Scientist: Lipid A deacylase from Pseudacidovorax offers a greasy, aromatic stretch of strands beside a small polar patch. How does a nanobody satisfy both?

The target is MDNRSRQGAGRHLKRRIAPLAFAAAAVLASAHAAAQEQVDEGRRFYVEGGSSVLHTQSTDSLTAGVMLPSQLFPSVPRQAGPLTLYWDLWASHWQAPRPDGSSAGYSQIGATAMWRHLLGEPGTPWFVELGLGGTVMDRLYETPRDRFSTAFQFTEVLGVGYRFGERQAYELSLRLQHFSNAGIKEPNPGANFVKLRFSMAW

The starting nanobody is EVQLVESGGGLVQAGGSLRLFCAASGFTISFFSMAWLRQAPGKRREWVALIFPLGLTVYADSVKDRFTISRDNAKNTVSLQMNSLKPEDTAIYFCARPELGDSALWGQGTQVTVSS

This is the structural model for those sequences.
Amino acid sequence: MDNRSRQGAGRHLKRRIAPLAFAAAAVLASAHAAAQEQVDEGRRFYVEGGSSVLHTQSTDSLTAGVMLPSQLFPSVPRQAGPLTLYWDLWASHWQAPRPDGSSAGYSQIGATAMWRHLLGEPGTPWFVELGLGGTVMDRLYETPRDRFSTAFQFTEVLGVGYRFGERQAYELSLRLQHFSNAGIKEPNPGANFVKLRFSMAW
Amino acid sequence: EVQLVESGGGLVQAGGSLRLFCAASGFTISFFSMAWLRQAPGKRREWVALIFPLGLTVYADSVKDRFTISRDNAKNTVSLQMNSLKPEDTAIYFCARPELGDSALWGQGTQVTVSS
């Protein structure tokens, strides 16, 4: 792979897409290998999409990820009282306007520790969950209204969802997700999304 | 009580090395990102290094390839190995945990002085 930085925009775009595809493949490959011994034990694959809310510049996101049982990671308990713990490993694409009026895409990867609680009696299909995680974007998010000062962003998630299908193999959830760098560097406007996730057991 | 305590600072000559430690109490670091920041006299506090719960690391350009952040979840500590130190690395170094929302928990800091 020689230096193509002096060549047309097409090669620049291919270079940006290749790192995202590699990161997504690495996440999926890692999830598959890690889950080899834990077949049927809470592994899920998902897609989710959403849009920014609450003072964030208009931004759309599309995310894919895997949900893995917490026992696959050392020093993390499987349960905390009624809460089930899992790790969510994901890659996301953001689309937003640039200050010059054009549109730009951003690639992001992240890992989120999630705590889930079932609502009501055992066997209920409803659940809530919350999560804490860290993310890295491929470049600084910059729009007419807001810009990030760091490629890393921390995230918090609150979700409510419903399980359905045979053996509750499918889930649909509505999620609020916040991103910020916790004030480590300014500017730190943050970003808030409302997202819809569909997941399935595997 | 939840707190972070830094240690390992001191005086070192340019080109030398130091290792800083941050001990967390009142919580387990396993679920959190952890960071090191520094503040030189008369300057704003600046970010140095970040480590995510699963081990991914991110560094400020000014310290990349010279500093290494690591975590030891079993000992509930975070460390910063600082090599090839320069006089401009002189600062108070702080350990931090990003909190929920837009803030972070800070330690009291440890002084690092790099002499010419």

Colleague: Every structure and outcome here is a prediction, with no experiment behind it. Numbering runs sequentially along each chain, without an antibody scheme. The binder's CDR1, CDR2 and framework W47 cover mostly hydrophobic surface, while CDR3 reaches target H178 and S180. Each step edits the template, the best design so far.

Scientist: Would F to W at position 52 make binding worse or better?

Colleague: Far worse, by prediction. In CDR2, F52 lies against target G134, T135 and V136, but the tryptophan variant has no reliable placement. Its larger ring may not fit there.

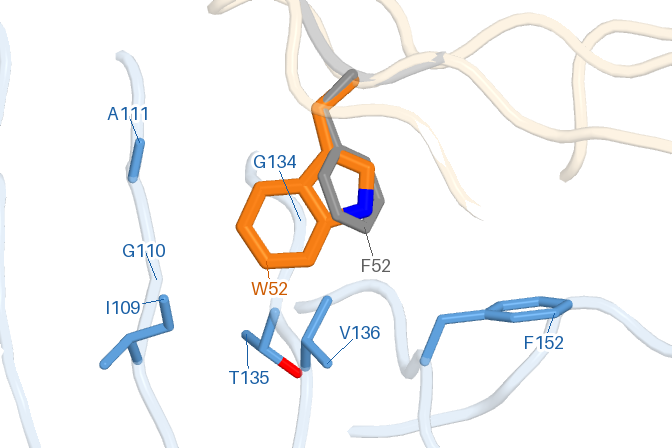
F to W at position 52 is overlaid on the earlier pose, old side chain gray and new orange, with target residues including G134, T135 and V136 in blue. Here and below, any dashes link polar atoms that lie close in one sampled model; some don't hold up in repeat predictions, and the text doesn't count them.

Scientist: Is V to L at position 58 likely to hurt the interaction?

Colleague: No, it should help. Valine only grazes target V136 and F152, whereas leucine settles against F152, probably thanks to its longer reach. This becomes the template.

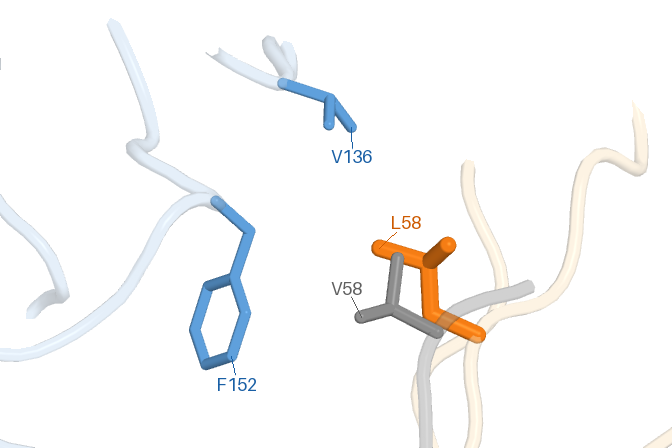
V to L at position 58 appears beside target V136 and F152.

Scientist: Do P to A at position 53 and L to V at position 54 sacrifice binding strength?

Colleague: No, predicted strength improves, and both carry forward. Both CDR2 positions still touch target W87, while 54 trades target F73 for A111. Neither edit can take the credit alone.

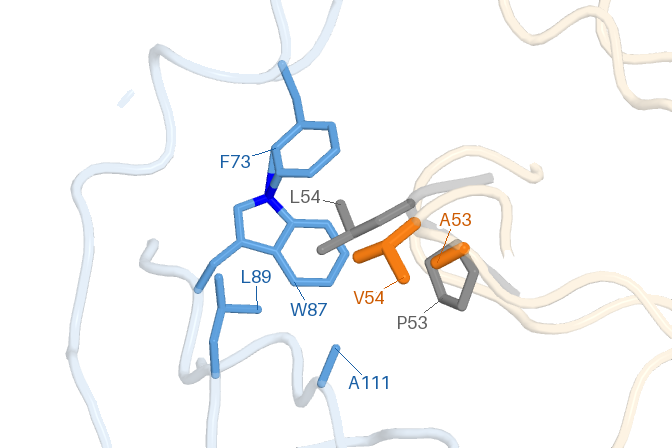
P to A at position 53 and L to V at position 54 appear with target F73, W87 and A111.

Scientist: Would S to M at position 30 with D to H at position 102 be worse or better?

Colleague: Far worse, as modelled. Binder S30 skims target S75 and V76, and D102 hydrogen-bonds to target H178 and S180. Neither replacement holds a steady contact. The binder shifts, separating its F31 from target V76 and its L100 from target L132.

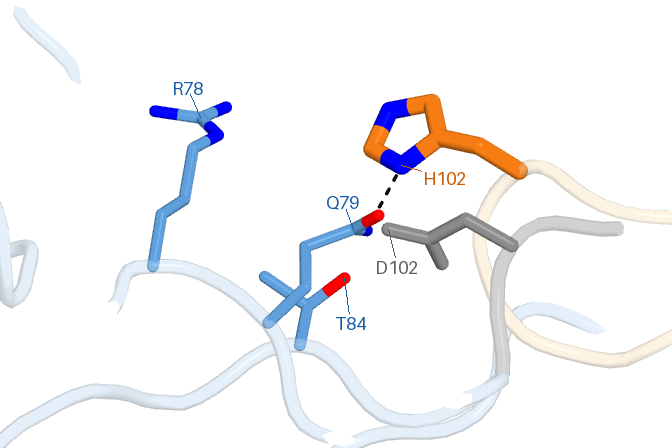
D to H at position 102 appears near target R78, Q79 and T84, with the old binder overlaid on the new pose.

Scientist: Is L to S at position 50 likely to hurt?

Colleague: Yes, it likely hurts badly. Binder L50 rests on target F152 and F154, and serine leaves the binding mode uncertain. A small polar group presumably covers those rings poorly.

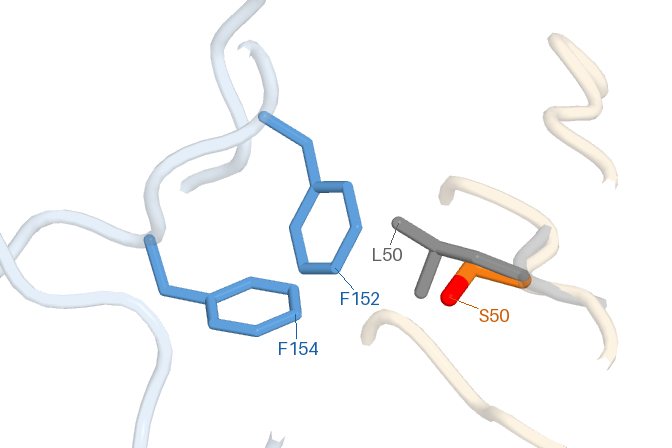
L to S at position 50 is overlaid on the earlier pose by target F152 and F154.

Scientist: Does D to H at position 102 alone sacrifice strength?

Colleague: Yes, predicted strength falls sharply, and no dependable pose emerges. Aspartate's compact, charged carboxylate apparently suits target H178 and S180 better than a histidine ring. This edit could account for the earlier paired loss.

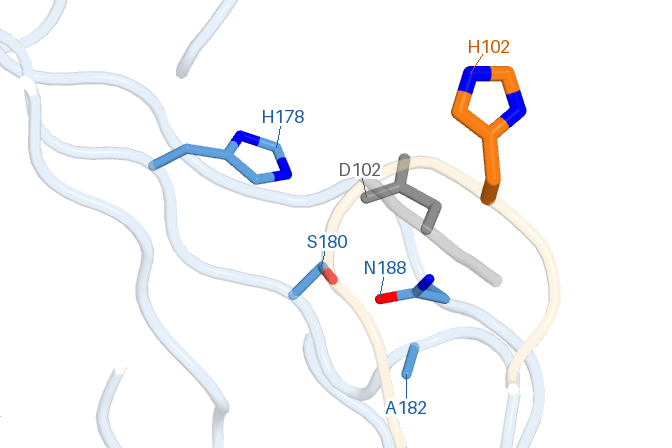
D to H at position 102 is overlaid on the earlier pose by target H178 and S180.

Scientist: Would F to L at position 52 make binding worse or better?

Colleague: Far worse in the prediction, with no convincing placement. In this template, F52 covers target G134 through V136 and F154. Since tryptophan also loses, both flatness and size seem to matter.

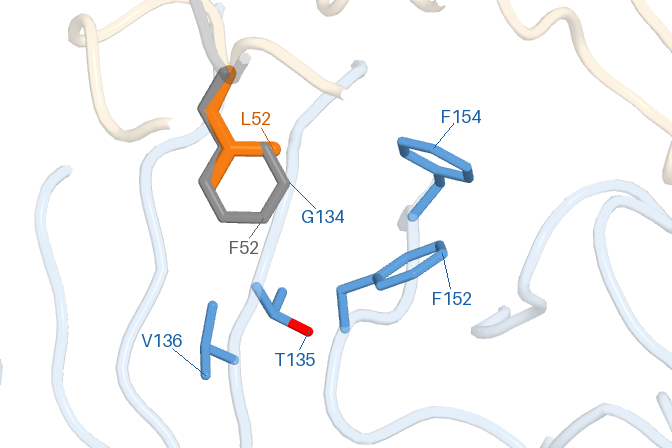
F to L at position 52 appears with target G134, T135, V136 and F154.

Scientist: Are V to A at position 54 and L to Y at position 58 likely to hurt?

Colleague: Yes, a large loss is expected, and the pose is unresolved. Binder V54 meets target W87 and A111, and L58 meets target F152. Alanine may leave a gap or tyrosine may crowd, but this step cannot separate them.

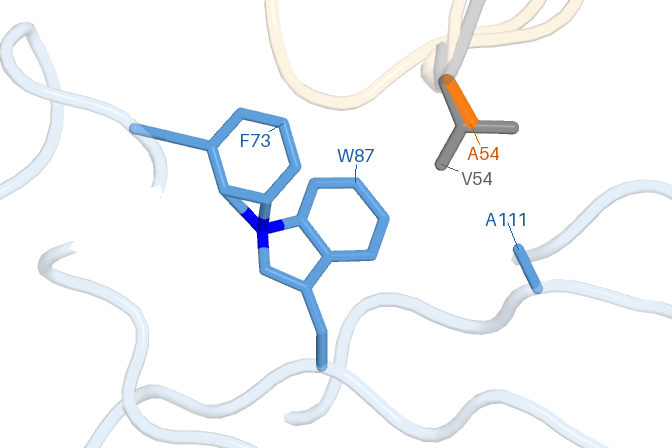
V to A at position 54 is overlaid on the earlier pose by target F73, W87 and A111.

Scientist: Does M to V at position 34 sacrifice strength?

Colleague: No, computed strength improves, and the edit joins the template. Neither residue at this CDR1 position steadily touches the target, and binder L100 loses target L132, so the contacts don't explain the gain.

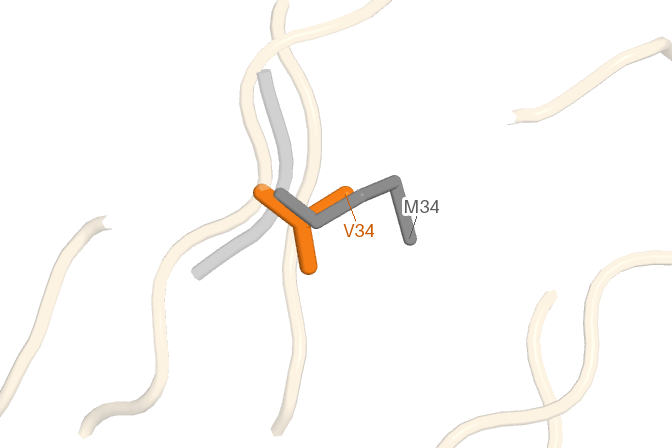
M to V at position 34 has no target residue close enough to draw.

Scientist: Would V to W at position 54 be worse or better?

Colleague: Neither, by prediction, so valine stays. Valine touches target F73, W87 and A111, while tryptophan touches G110, A111 and G134. The new packing may offset what is lost.

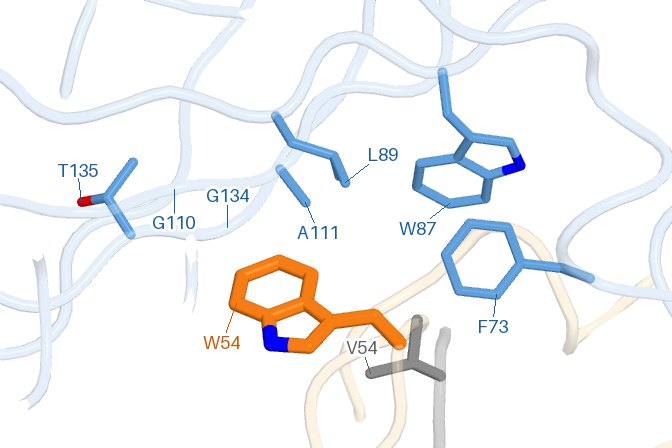
V to W at position 54 appears among target F73, W87, G110, A111 and G134.

Scientist: Is V to I at position 54 likely to hurt?

Colleague: No, the interaction is expected to stay about the same. Isoleucine, similarly branched and greasy, keeps target W87 and A111 but loses F73. The template retains valine.

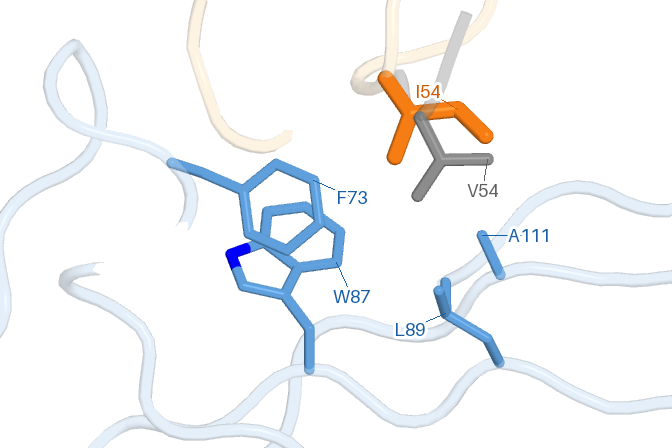
V to I at position 54 appears with target F73, W87 and A111.

Scientist: Does P to F at position 98 sacrifice strength?

Colleague: Yes, the predicted loss is large. In CDR3, P98 sits against target F154, but the variant finds no trustworthy pose. Phenylalanine may be too bulky, or the loop may need proline's rigidity.

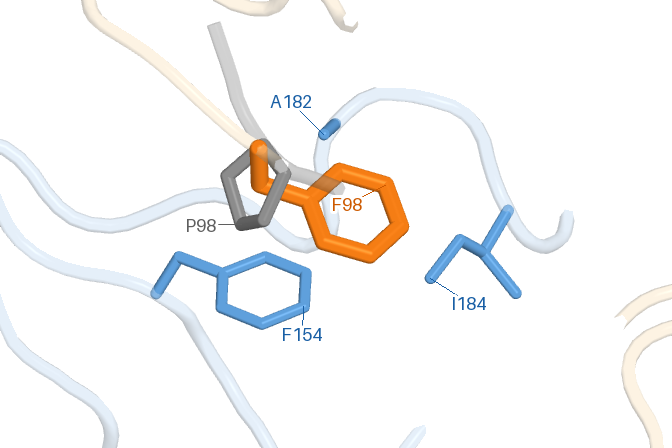
P to F at position 98 appears near target F154, A182 and I184.

Scientist: Would A to Y at position 104 make binding worse or better?

Colleague: Far worse, as computed. Alanine just brushes target A182. Tyrosine contacts target A182, G183 and I184 and hydrogen-bonds to the G183 backbone, while binder F31 gains target P77. However, the binder shifts, so accommodating the ring may compromise the overall fit.

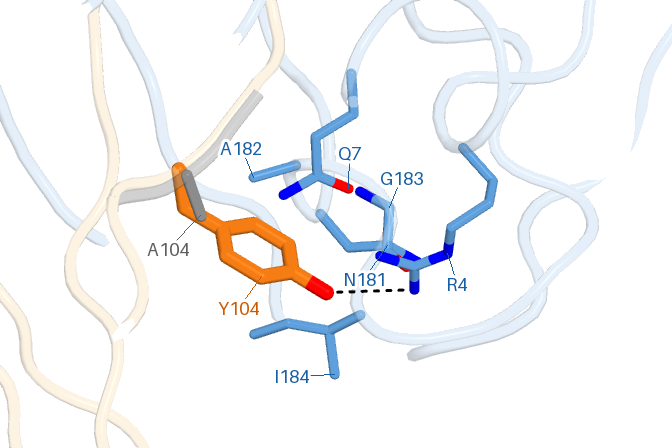
A to Y at position 104 appears by target A182, G183 and I184, with the old binder overlaid on the new pose.

Scientist: Are F to M at position 32 and G to E at position 101 likely to hurt?

Colleague: Yes, they should hurt severely, leaving no reliable pose. Binder F32 leans on target L132, and G101 lightly touches target E156, H178 and S180. Glutamate might crowd that patch or repel E156, though losing the ring could matter too.

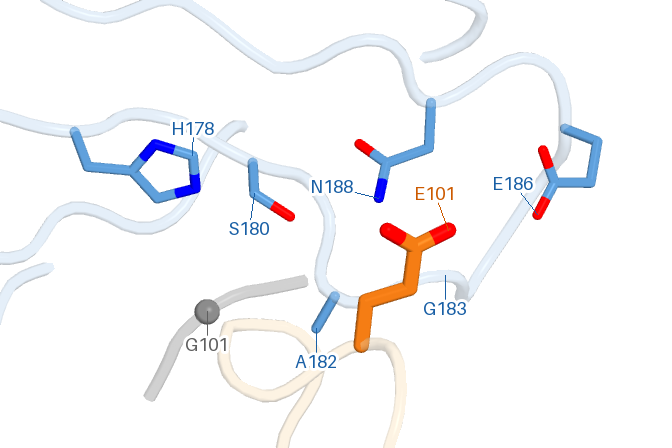
G to E at position 101 is overlaid on the earlier pose near target H178, S180 and E186.

Scientist: Do S to A at position 30 and D to R at position 102 sacrifice strength?

Colleague: Yes, predicted strength drops. Arginine keeps aspartate's backbone bond to target G183 and adds bonds to N188 and P189, but lacks those to H178 and S180, although binder G101's backbone now bonds to H178. Binder A30, unlike serine, meets target F73, as do T28 and F31. Meanwhile, F31 loses target V76 and W115, and binder V54 loses target W87. The new contacts apparently don't compensate.

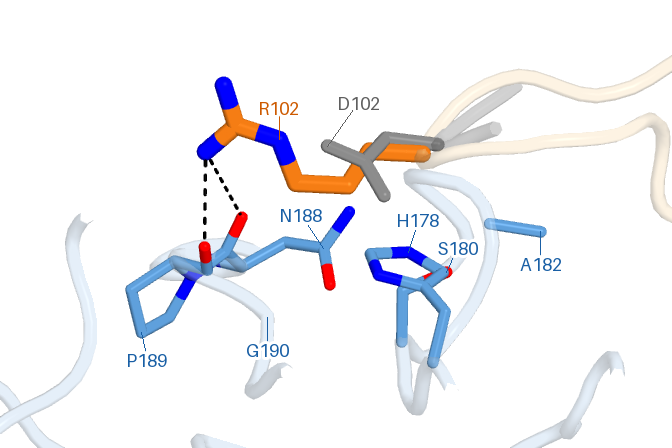
D to R at position 102 appears with target H178, S180, N188 and P189.

Scientist: Would S to G at position 103 be worse or better?

Colleague: Neither, as modelled. Both CDR3 residues only skim target A182, suggesting the hydroxyl contributes little. Serine stays.

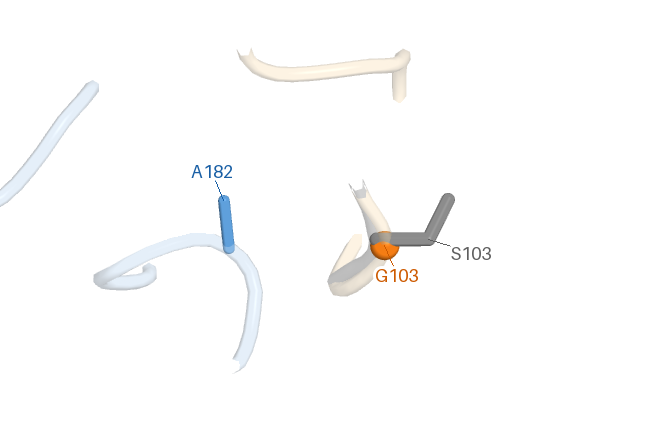
S to G at position 103 appears beside target A182.

Scientist: Is S to A at position 30 alone likely to hurt?

Colleague: No, predicted binding holds about level, and the template is unchanged. Serine has no stable contact here, and alanine merely grazes target V76. That points to arginine as the likelier liability in the earlier pair.

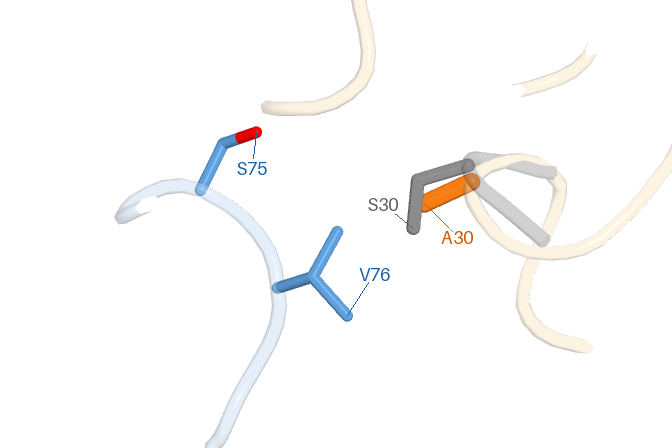
S to A at position 30 appears near target S75 and V76.

Scientist: Does E to R at position 99 sacrifice strength?

Colleague: Yes, computed strength falls steeply, and the placement becomes uncertain. Binder E99 only just reaches target E156, so a positive charge might seem attractive. That faint contact doesn't explain the loss.

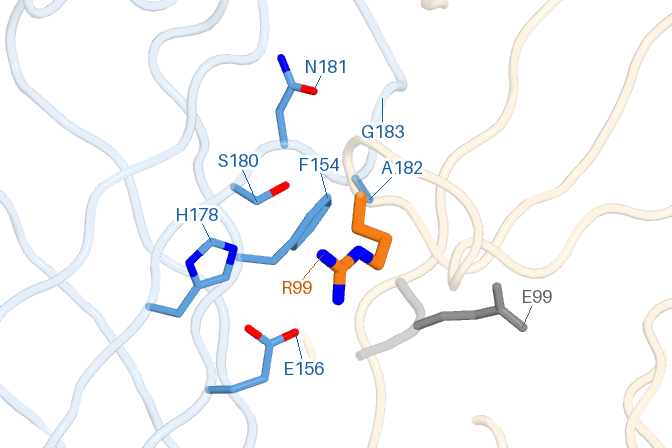
E to R at position 99 is overlaid on the earlier pose near target F154, E156 and H178.

Scientist: Which design comes out best?

Colleague: The one combining M to V at position 34, P to A at position 53, L to V at position 54 and V to L at position 58. It is predicted to bind far better than the start, with a confidently modelled interface.

Its sequence is EVQLVESGGGLVQAGGSLRLFCAASGFTISFFSVAWLRQAPGKRREWVALIFAVGLTLYADSVKDRFTISRDNAKNTVSLQMNSLKPEDTAIYFCARPELGDSALWGQGTQVTVSS

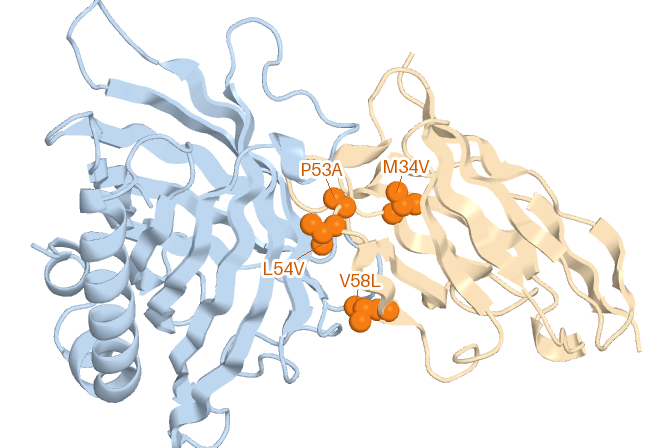
The final complex shows the target in pale blue, the binder in pale orange and the side chains changed from the start as orange spheres.

Scientist: What does this target want from a binder?

Colleague: The predictions favor well-fitted hydrophobic side chains. Binder W47, L50, L58 and P98 cover the target's F152 and F154 pair, F52 lies over target G134, and F31 meets target V76, L85 and W115. Near target W87 and A111, they favor A53 together with V54, though isoleucine or tryptophan serves about equally at 54. Valine is preferred at 34 despite making no steady contact.

At the polar patch, they favor aspartate at binder 102, hydrogen-bonding to target H178 and S180, over histidine or arginine. They argue against serine at 50, leucine or tryptophan at 52, phenylalanine at 98, arginine at 99 and tyrosine at 104, where extra contacts come with a shifted pose and much weaker predicted binding.